A binder at this site has to cover exposed hydrophobic side chains on a largely helical surface while accommodating the acidic and basic residues around them. The target is a PAC domain-containing protein from Hyphomicrobiales, possibly a single domain of it, and the binder is an antibody Fv.

Target sequence: MPGDKADSDDALGYFMWSITDNRLIMDKITAECHGFAEPVASRGVTIEAILERIDIEMRDAVAKAIFDSITTGVFFDQRYKVNLPDGSKRWVVAKGRAIFDAENTPFLGIGSVRDISLRKDFHFEPRQ

Starting design: VH: EVTLKESGPALVKPTQTLTLTCTFSGFSLSLGIMAIGWIRQPPGKALEWLANIKSNDDKFYNPSLKNRLTISKDTSKNQVVLTMTNMDPVDTATYYCARKALFQYDVWGQGTMVTVSS VL: DIQMTQSPSSLSASVGDRVTITCLASEDALIGPAWYQQKPGKAPKLLIYAASALFSGVPSRFSGSGSGTDYTLTISSLQPEDFATYYCQQDNDGIITFGGGTKVEIK

The two are predicted to dock like this:
């Protein structure tokens, strides 16, 4: 049965953000969650490009969480709605943290993304 | 602790070139989402953005002043340099450098007053 | 040209007053604006970022709100240390614009 297991909440995507280069590389799941083609996702995108895909009502809260993570090291844990290029929408949860060098400089962000749209067929979670 | 300090001449004659140095510590300008910017403020007037430089050497200039401005960095010395050509008395201002983290300036230098007069 | 129109340019208020300052952007930005406080002879200090997030150490009487092109800074109960000039700031694809400033003076 196509889709039965693929619709579970267990499907995780992963990303690696070179903060040094401002280049966020995504696996297939993470790229699909944000609407990037695999060649673009493999080469990496800027954090601004990710923010642009986030719904305007949640974008500022996500930007705040990114700023707090890269300046203080706090865990990143955000839910947001993504507006895909084809006009469709997804709800995702993204979790991660910045990795700091010995001089307390953030150089890498790592984390996971999960599509939570199917958990809320007619409902969305507008907070976070 | 993150700090920034501006240095340069207090007095410049009209038509001369101003060179200002921002020396910073407590962070590295190796981050693509961080920048050092220059903002000036004439006495009693509003803040005016001049330029930003990012770790990847991307440079952003105030469009109305871009022909007069050059920004550069030396990451080994933790310095950013602003050059502004053809100074005029209307350019008299306090000049600040500041760290831009993502979209906002979270740490500012104390500023340095530059007077342009004969 | 990208502009941030800030109003009023100045206002007089008493301790305990509610103060509201507005900032109108000529263009949308990716992220909501920052707000800065500046006291005479001092560098600006960040108060608010991403439209409504309080910077570390900023008292909760400060708040930011708005969306699109219309934004406000509110001080719910003005304190003696709040008499200062306030600036909004937008980042449009790396081009930075400050508002004209609002001077809050003691009545």
């Amino acid at each position: 049965m196509p889709g039965d297991k693929a619709d579970s909440d267990d499907a995780l995507g992963y990303f690696m953000w070179s903060i040094t280069d401002n280049r966020l590389i995504m696996d297939k799941i993470t790229a699909e969650c944000h609407g990037f083609a695999e060649p673009v996702a493999s080469r990496g995108v800027t954090i601004e490009a990710i923010l642009e895909r986030i719904d305007i009502e949640m974008r500022d809260a996500v930007a705040k969480a990114i700023f707090d993570s890269i300046t203080t090291g706090v865990f990143f844990d955000q839910r947001y709605k993504v507006n895909l290029p084809d006009g469709s929408k997804r709800w995702v949860v993204a979790k991660g943290r910045a990795i700091f060098d010995a001089e307390n400089t953030p150089f890498l962000g790592i984390g996971s993304v999960r599509d939570i749209s199917l958990r809320k067929d007619f409902h969305f979670e507008p907070r976070q | 602790e993150v700090t920034l300090k501006e240095s340069g001449p207090a007095l410049v004659k009209p038509t001369q070139t101003l060179t200002l140095t921002c020396t910073f510590s407590g962070f590295s300008l190796s981050l693509g989402i961080m920048a050092i910017g220059w903002i000036r403020q004439p006495p009693g007037k509003a803040l005016e953005w001049l330029a930003n430089i990012k770790s990847n050497d991307d440079k952003f200039y105030n469009p109305s002043l871009k022909n007069r401005l050059t920004i550069s960095k030396d990451t080994s010395k933790n310095q950013v340099v602003l050059t502004m050509t053809n100074m005029d008395p209307v350019d008299t201002a306090t000049y600040y450098c500041a760290r831009k983290a993502l979209f906002q300036y979270d740490v500012w230098g104390q500023g340095t007053m530059v007077t342009v007069s004969s | 040209d990208i502009q941030m129109t800030q109003s009023p340019s100045s206002l007089s208020a008493s301790v305990g007053d509610r103060v509201t300052i507005t900032c109108l952007a000529s263009e949308d930005a990716l992220i909501g604006p920052a707000w800065y406080q500046q006291k005479p002879g001092k560098a600006p200090k960040l108060l608010i970022y991403a439209a409504s997030a309080l910077f570390s150490g900023v008292p909760s009487r400060f708040s930011g709100s708005g969306s699109g092109t219309d934004y406000t800074l509110t001080i719910s109960s003005l304190q003696p240390e709040d008499f200062a000039t306030y600036y909004c700031q937008q980042d449009n694809d790396g081009i930075i614009t400050f508002g004209g400033g609002t001077k809050v003076e003691i009545k």

Binder residues are marked HC (heavy chain) or LC (light chain), and unmarked residues are the target's. Numbering is sequential along each chain and follows no antibody scheme. All structures and outcomes here come from computational prediction, with nothing measured in an assay.

At the start, CDR-H3 and the region around CDR-L2 surround F67. CDR-L1 lies against L51, R59 and D60, while CDR-H1 reaches I19, T20 and the loop at T105 and P106. Each candidate is made from the template, meaning the best design so far, and is compared with it.

## Candidate 1: HC D106M and LC A50H

Together, HC D106M and LC A50H leave the ranking about the same. In CDR-H3, aspartate rests against F67, whereas methionine meets T71. In CDR-L2, histidine exchanges alanine's contact with D60 for packing against A63 and F67 and a hydrogen bond to the K64 backbone. The mutations may each be neutral or may cancel, and neither is kept.

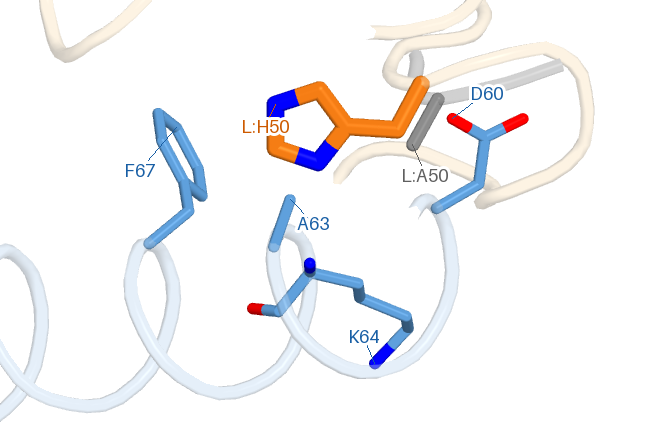
LC A50H beside D60, A63, K64 and F67, with the old side chain gray, the new one orange and target residues blue. In every panel, a dashed line is a polar contact in that particular model; the text goes by what most predictions agree on, which may be fewer bonds.

## Candidate 2: HC F103L

HC F103L is expected to hurt. The CDR-H3 phenylalanine lies against E48 and L51, but leucine finds no lasting contact. Its neighbours suffer too: HC A101 loses F67, and HC L102 loses I66 and F67. The larger ring probably both reaches the target and positions the loop, so it stays.

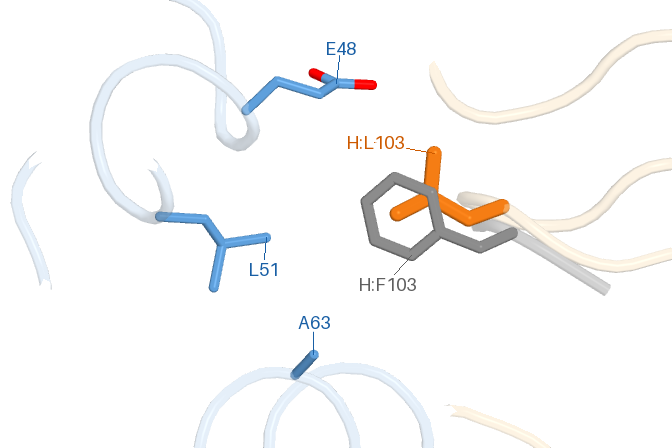
HC F103L with target residues E48, L51 and A63.

## Candidate 3: LC A53D

With LC A53D, the modelled interaction gets much weaker. This CDR-L2 position still touches K64 and gains a salt bridge to R127, yet HC Q104 loses F67 and LC I31 loses L51. The cost of desolvating and fitting in a carboxylate may outweigh the new ion pair. Alanine is retained.

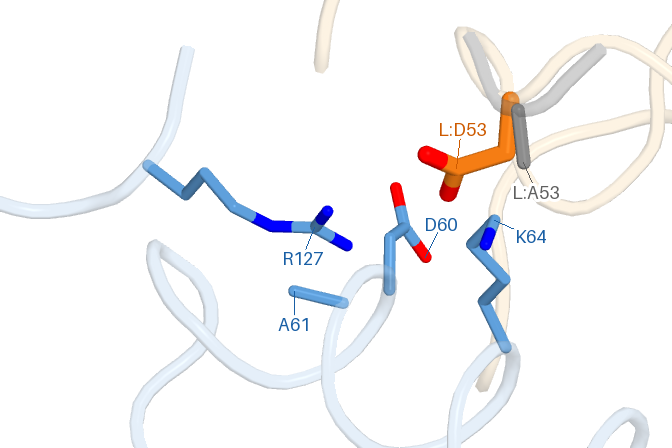
LC A53D among D60, A61, K64 and R127.

## Candidate 4: HC I33V

HC I33V ranks better and becomes the template. The CDR-H1 isoleucine contacts W17, I19, N22 and I70, while valine holds only I19. Those losses do not explain the gain. Possibly the shorter side chain, still branched at its beta carbon, lets the loop settle more comfortably.

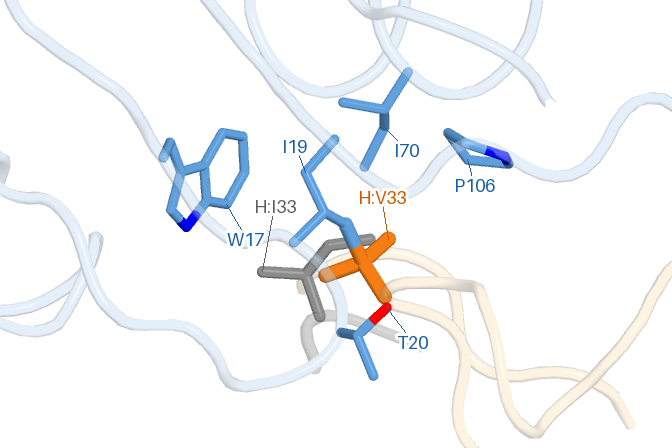
HC I33V near W17, I19, T20 and I70, with the old binder laid onto the new pose.

## Candidate 5: HC G32L

HC G32L is expected to help and is carried forward. In the template, this CDR-H1 glycine only grazes I19, T20, T105 and P106. Leucine packs against D21 and makes a backbone-to-backbone hydrogen bond with T20. HC L31 also gains T20 and HC L102 gains I70, although HC S28 loses a backbone hydrogen bond to T105. Replacing flexible glycine may steady the loop for backbone pairing.

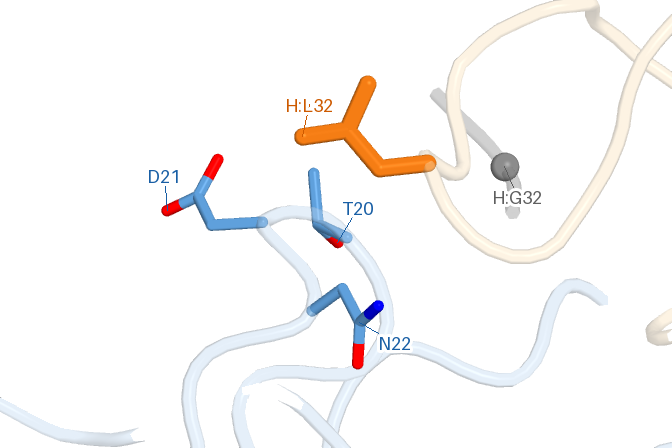
HC G32L beside T20, D21 and N22, with the old binder superimposed on the new pose.

## Candidate 6: HC V33L and LC L30E

The combination of HC V33L and LC L30E ranks far worse and is dropped. In the template, HC V33 touches W17 and N22. LC L30, in CDR-L1, nestles among E48, L51, E52 and R59, with a backbone hydrogen bond to R59. The mutant cannot be placed reliably, so its contacts are unknown. Glutamate could be repelled by E48 and E52, and leucine could crowd CDR-H1, but their effects cannot be separated.

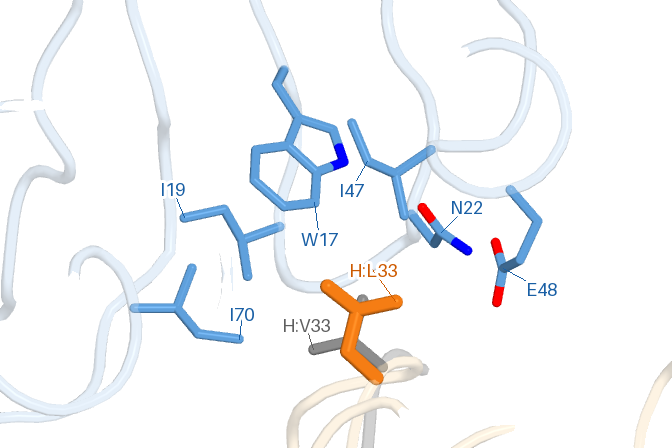
HC V33L with W17, I19, N22 and I70 among the surrounding target residues.

## Candidate 7: LC A50Q

The modelled interaction gets weaker with LC A50Q. Glutamine keeps alanine's contact with D60 and adds A63, while LC I31 loses L51. It may nudge CDR-L1 out of place. Size alone is a doubtful explanation, since histidine appears here in a neutral pair. The template keeps alanine.

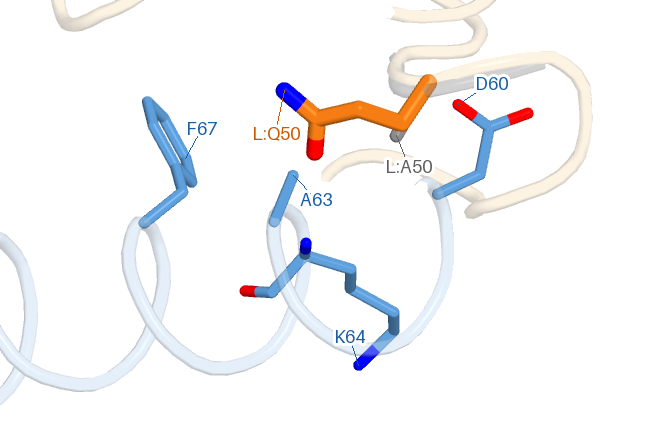
LC A50Q facing D60, A63, K64 and F67.

## Candidate 8: HC L32K and LC A51K

Pairing HC L32K with LC A51K is expected to make little difference. Like leucine, HC K32 touches D21 and bonds to the T20 backbone, suggesting that the main chain matters most there. In CDR-L2, LC K51 turns a marginal contact with D60 into packing and a salt bridge, while HC V33 loses W17. Neither mutation is adopted.

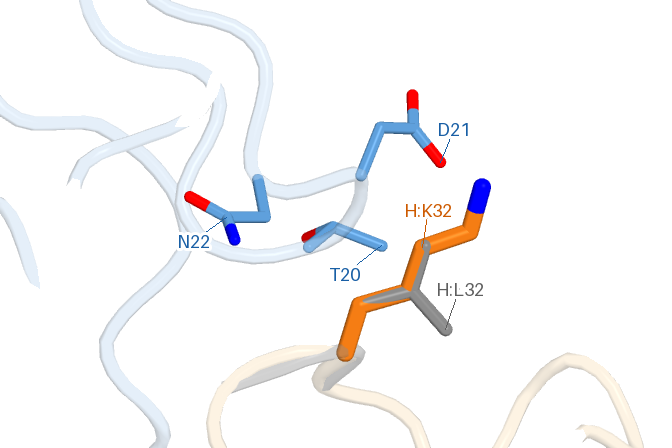
HC L32K next to T20, D21 and N22.

## Candidate 9: HC L31D and LC A50G

HC L31D with LC A50G ranks worse. In CDR-H1, aspartate keeps leucine's contacts with I19 and T20 but gives up T105 and P106. Glycine scarcely reaches D60, where alanine packs, and LC I31 loses L51. Gains elsewhere do not compensate: backbone hydrogen bonds from HC S28 to T105 and HC L32 to I19, and packing of HC M34 against I70. Lost nonpolar surface at either mutated position could be responsible, and the pair is set aside.

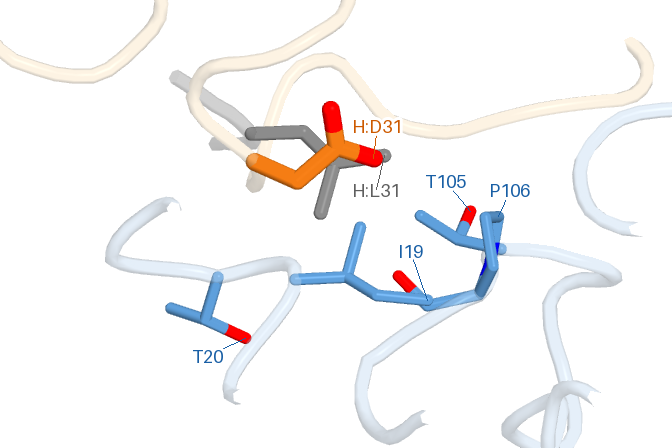
HC L31D with I19, T20, T105 and P106.

## Candidate 10: HC S30K

HC S30K leaves the modelled interaction essentially unchanged. The CDR-H1 serine only brushes T20 and T105, whereas lysine packs against T105 and forms salt bridges with the target's D101 and E103. These may only repay the cost of desolvating and ordering a long, charged side chain. Serine stays.

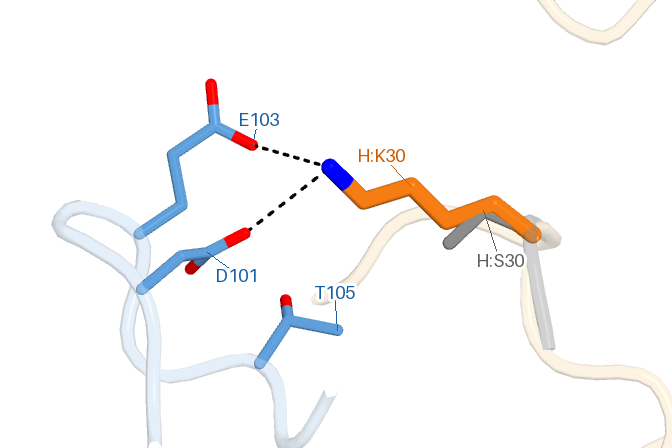
HC S30K near target residues D101, E103 and T105.

## Candidate 11: HC L102W and LC L30G

HC L102W plus LC L30G is expected to hurt badly. The CDR-H3 leucine normally fits against I66, F67 and I70, and LC L30 covers E48, L51, E52 and R59. No dependable pose emerges for the mutant. Tryptophan may be too bulky, and glycine removes a well-packed side chain, so either or both could be at fault. Both leucines remain.

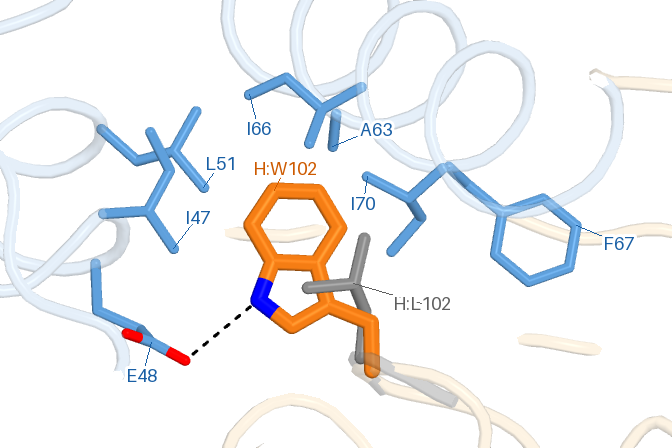
HC L102W amid target residues including L51, I66, F67 and I70.

## Candidate 12: HC Q104I

HC Q104I ranks worse and is not kept. Both side chains lie against F67 from CDR-H3, so the contacts leave the result unexplained. Beta-branched isoleucine may suit the loop less well than flexible, polar glutamine does.

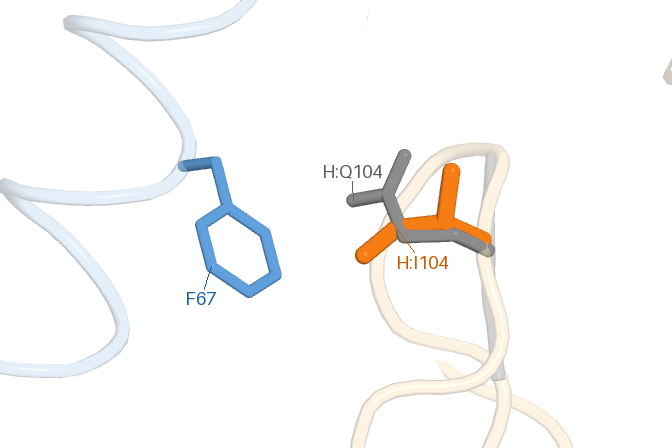
HC Q104I beside F67.

## Candidate 13: HC A101L and LC I31V

With HC A101L and LC I31V, the modelled interaction gets stronger, and both enter the template. In CDR-H3, leucine extends alanine's contact with F67 to include I70. In CDR-L1, valine keeps A63 but gives up isoleucine's contacts with L51 and R59. HC V33 also loses W17. Fuller coverage of the hydrophobic helix face is a plausible cause, but neither mutation is tested alone.

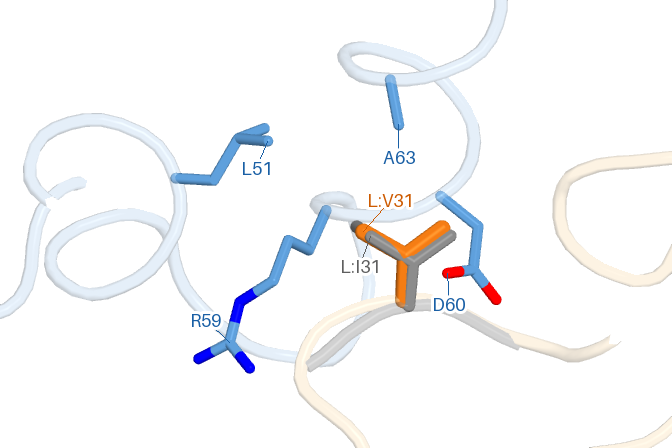
LC I31V with L51, R59, D60 and A63.

## Candidate 14: HC S30K

On the updated template, HC S30K ranks about level. Lysine replaces serine's faint contacts with T20 and T105 by packing against T105 and bridging to the target's D101. The charge pairing again brings no clear predicted benefit and is left out.

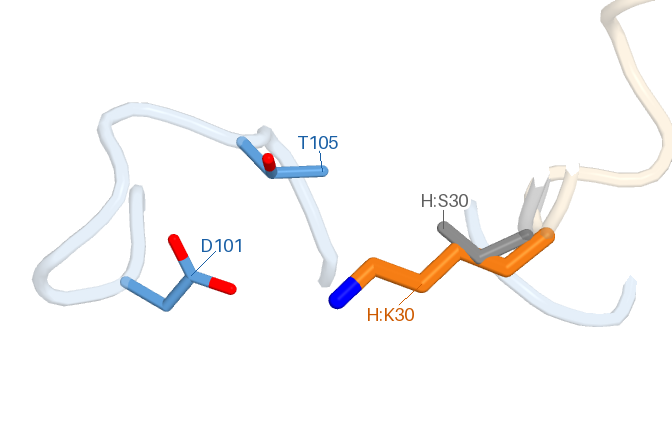
HC S30K beside target residues D101 and T105.

## Candidate 15: HC S30K and HC S55H

HC S30K with HC S55H is expected neither to help nor to hurt. Unlike the loosely touching serine, lysine packs against T105 and forms salt bridges with the target's D101 and E103. HC position 55, in CDR-H2, makes no persistent contact as serine or histidine. The template is unchanged.

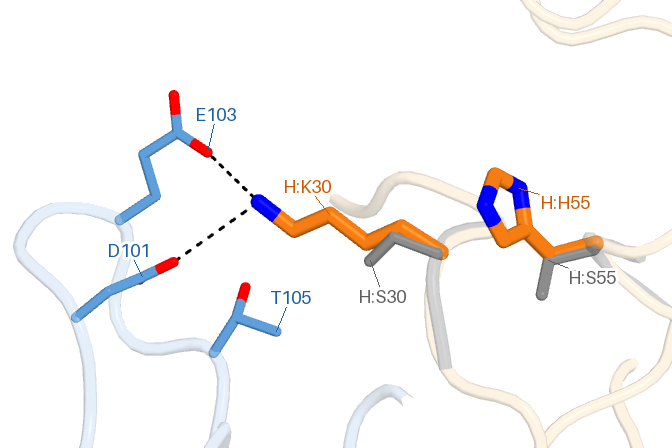
HC S30K and HC S55H with target residues D101, E103 and T105.

## The resulting design and the target's preferences

Candidate 13 is the best overall, carrying HC G32L, HC I33V, HC A101L and LC I31V. It ranks far better than the start, and its interface is predicted with confidence.

Final design: VH: EVTLKESGPALVKPTQTLTLTCTFSGFSLSLLVMAIGWIRQPPGKALEWLANIKSNDDKFYNPSLKNRLTISKDTSKNQVVLTMTNMDPVDTATYYCARKLLFQYDVWGQGTMVTVSS VL: DIQMTQSPSSLSASVGDRVTITCLASEDALVGPAWYQQKPGKAPKLLIYAASALFSGVPSRFSGSGSGTDYTLTISSLQPEDFATYYCQQDNDGIITFGGGTKVEIK

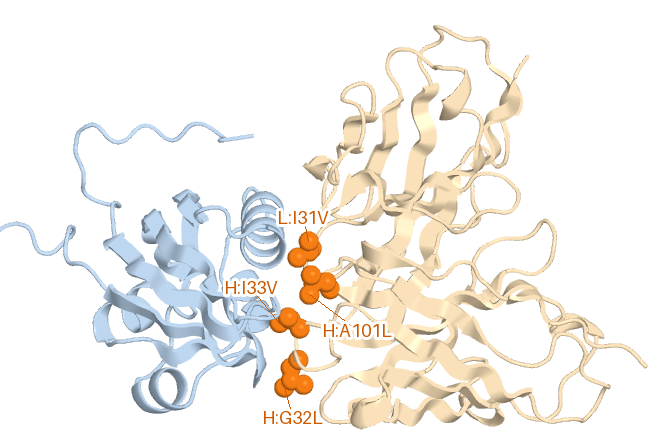
The whole final complex, with the target pale blue, the binder pale orange and side chains that differ from the start as orange spheres.

The predictions favor hydrophobic coverage of I66, F67 and I70, supplied by HC L101 and HC L102. LC Y49 and LC F55 add aromatic packing against F67, and the tyrosine hydrogen-bonds to D68, though neither is varied here. Around E48 and L51, the favored arrangement is aromatic HC F103 with nonpolar LC L30. In CDR-H1, it is HC L31 against T105 and P106, a non-glycine residue at HC 32 paired with the T20 backbone, and compact valine at HC 33. Small side chains at LC V31, LC A50 and LC A53 suit the stretch from D60 to K64.

The predictions argue against leucine at HC 103, isoleucine in place of HC Q104, glutamine at LC 50 and especially aspartate at LC 53. Replacing LC L30, HC L31 or HC L102 also looks risky, although that evidence comes only from paired mutations. No candidate with an added salt bridge ranks better, so the predictions favor close nonpolar fit and backbone hydrogen bonding over extra charge at the rim.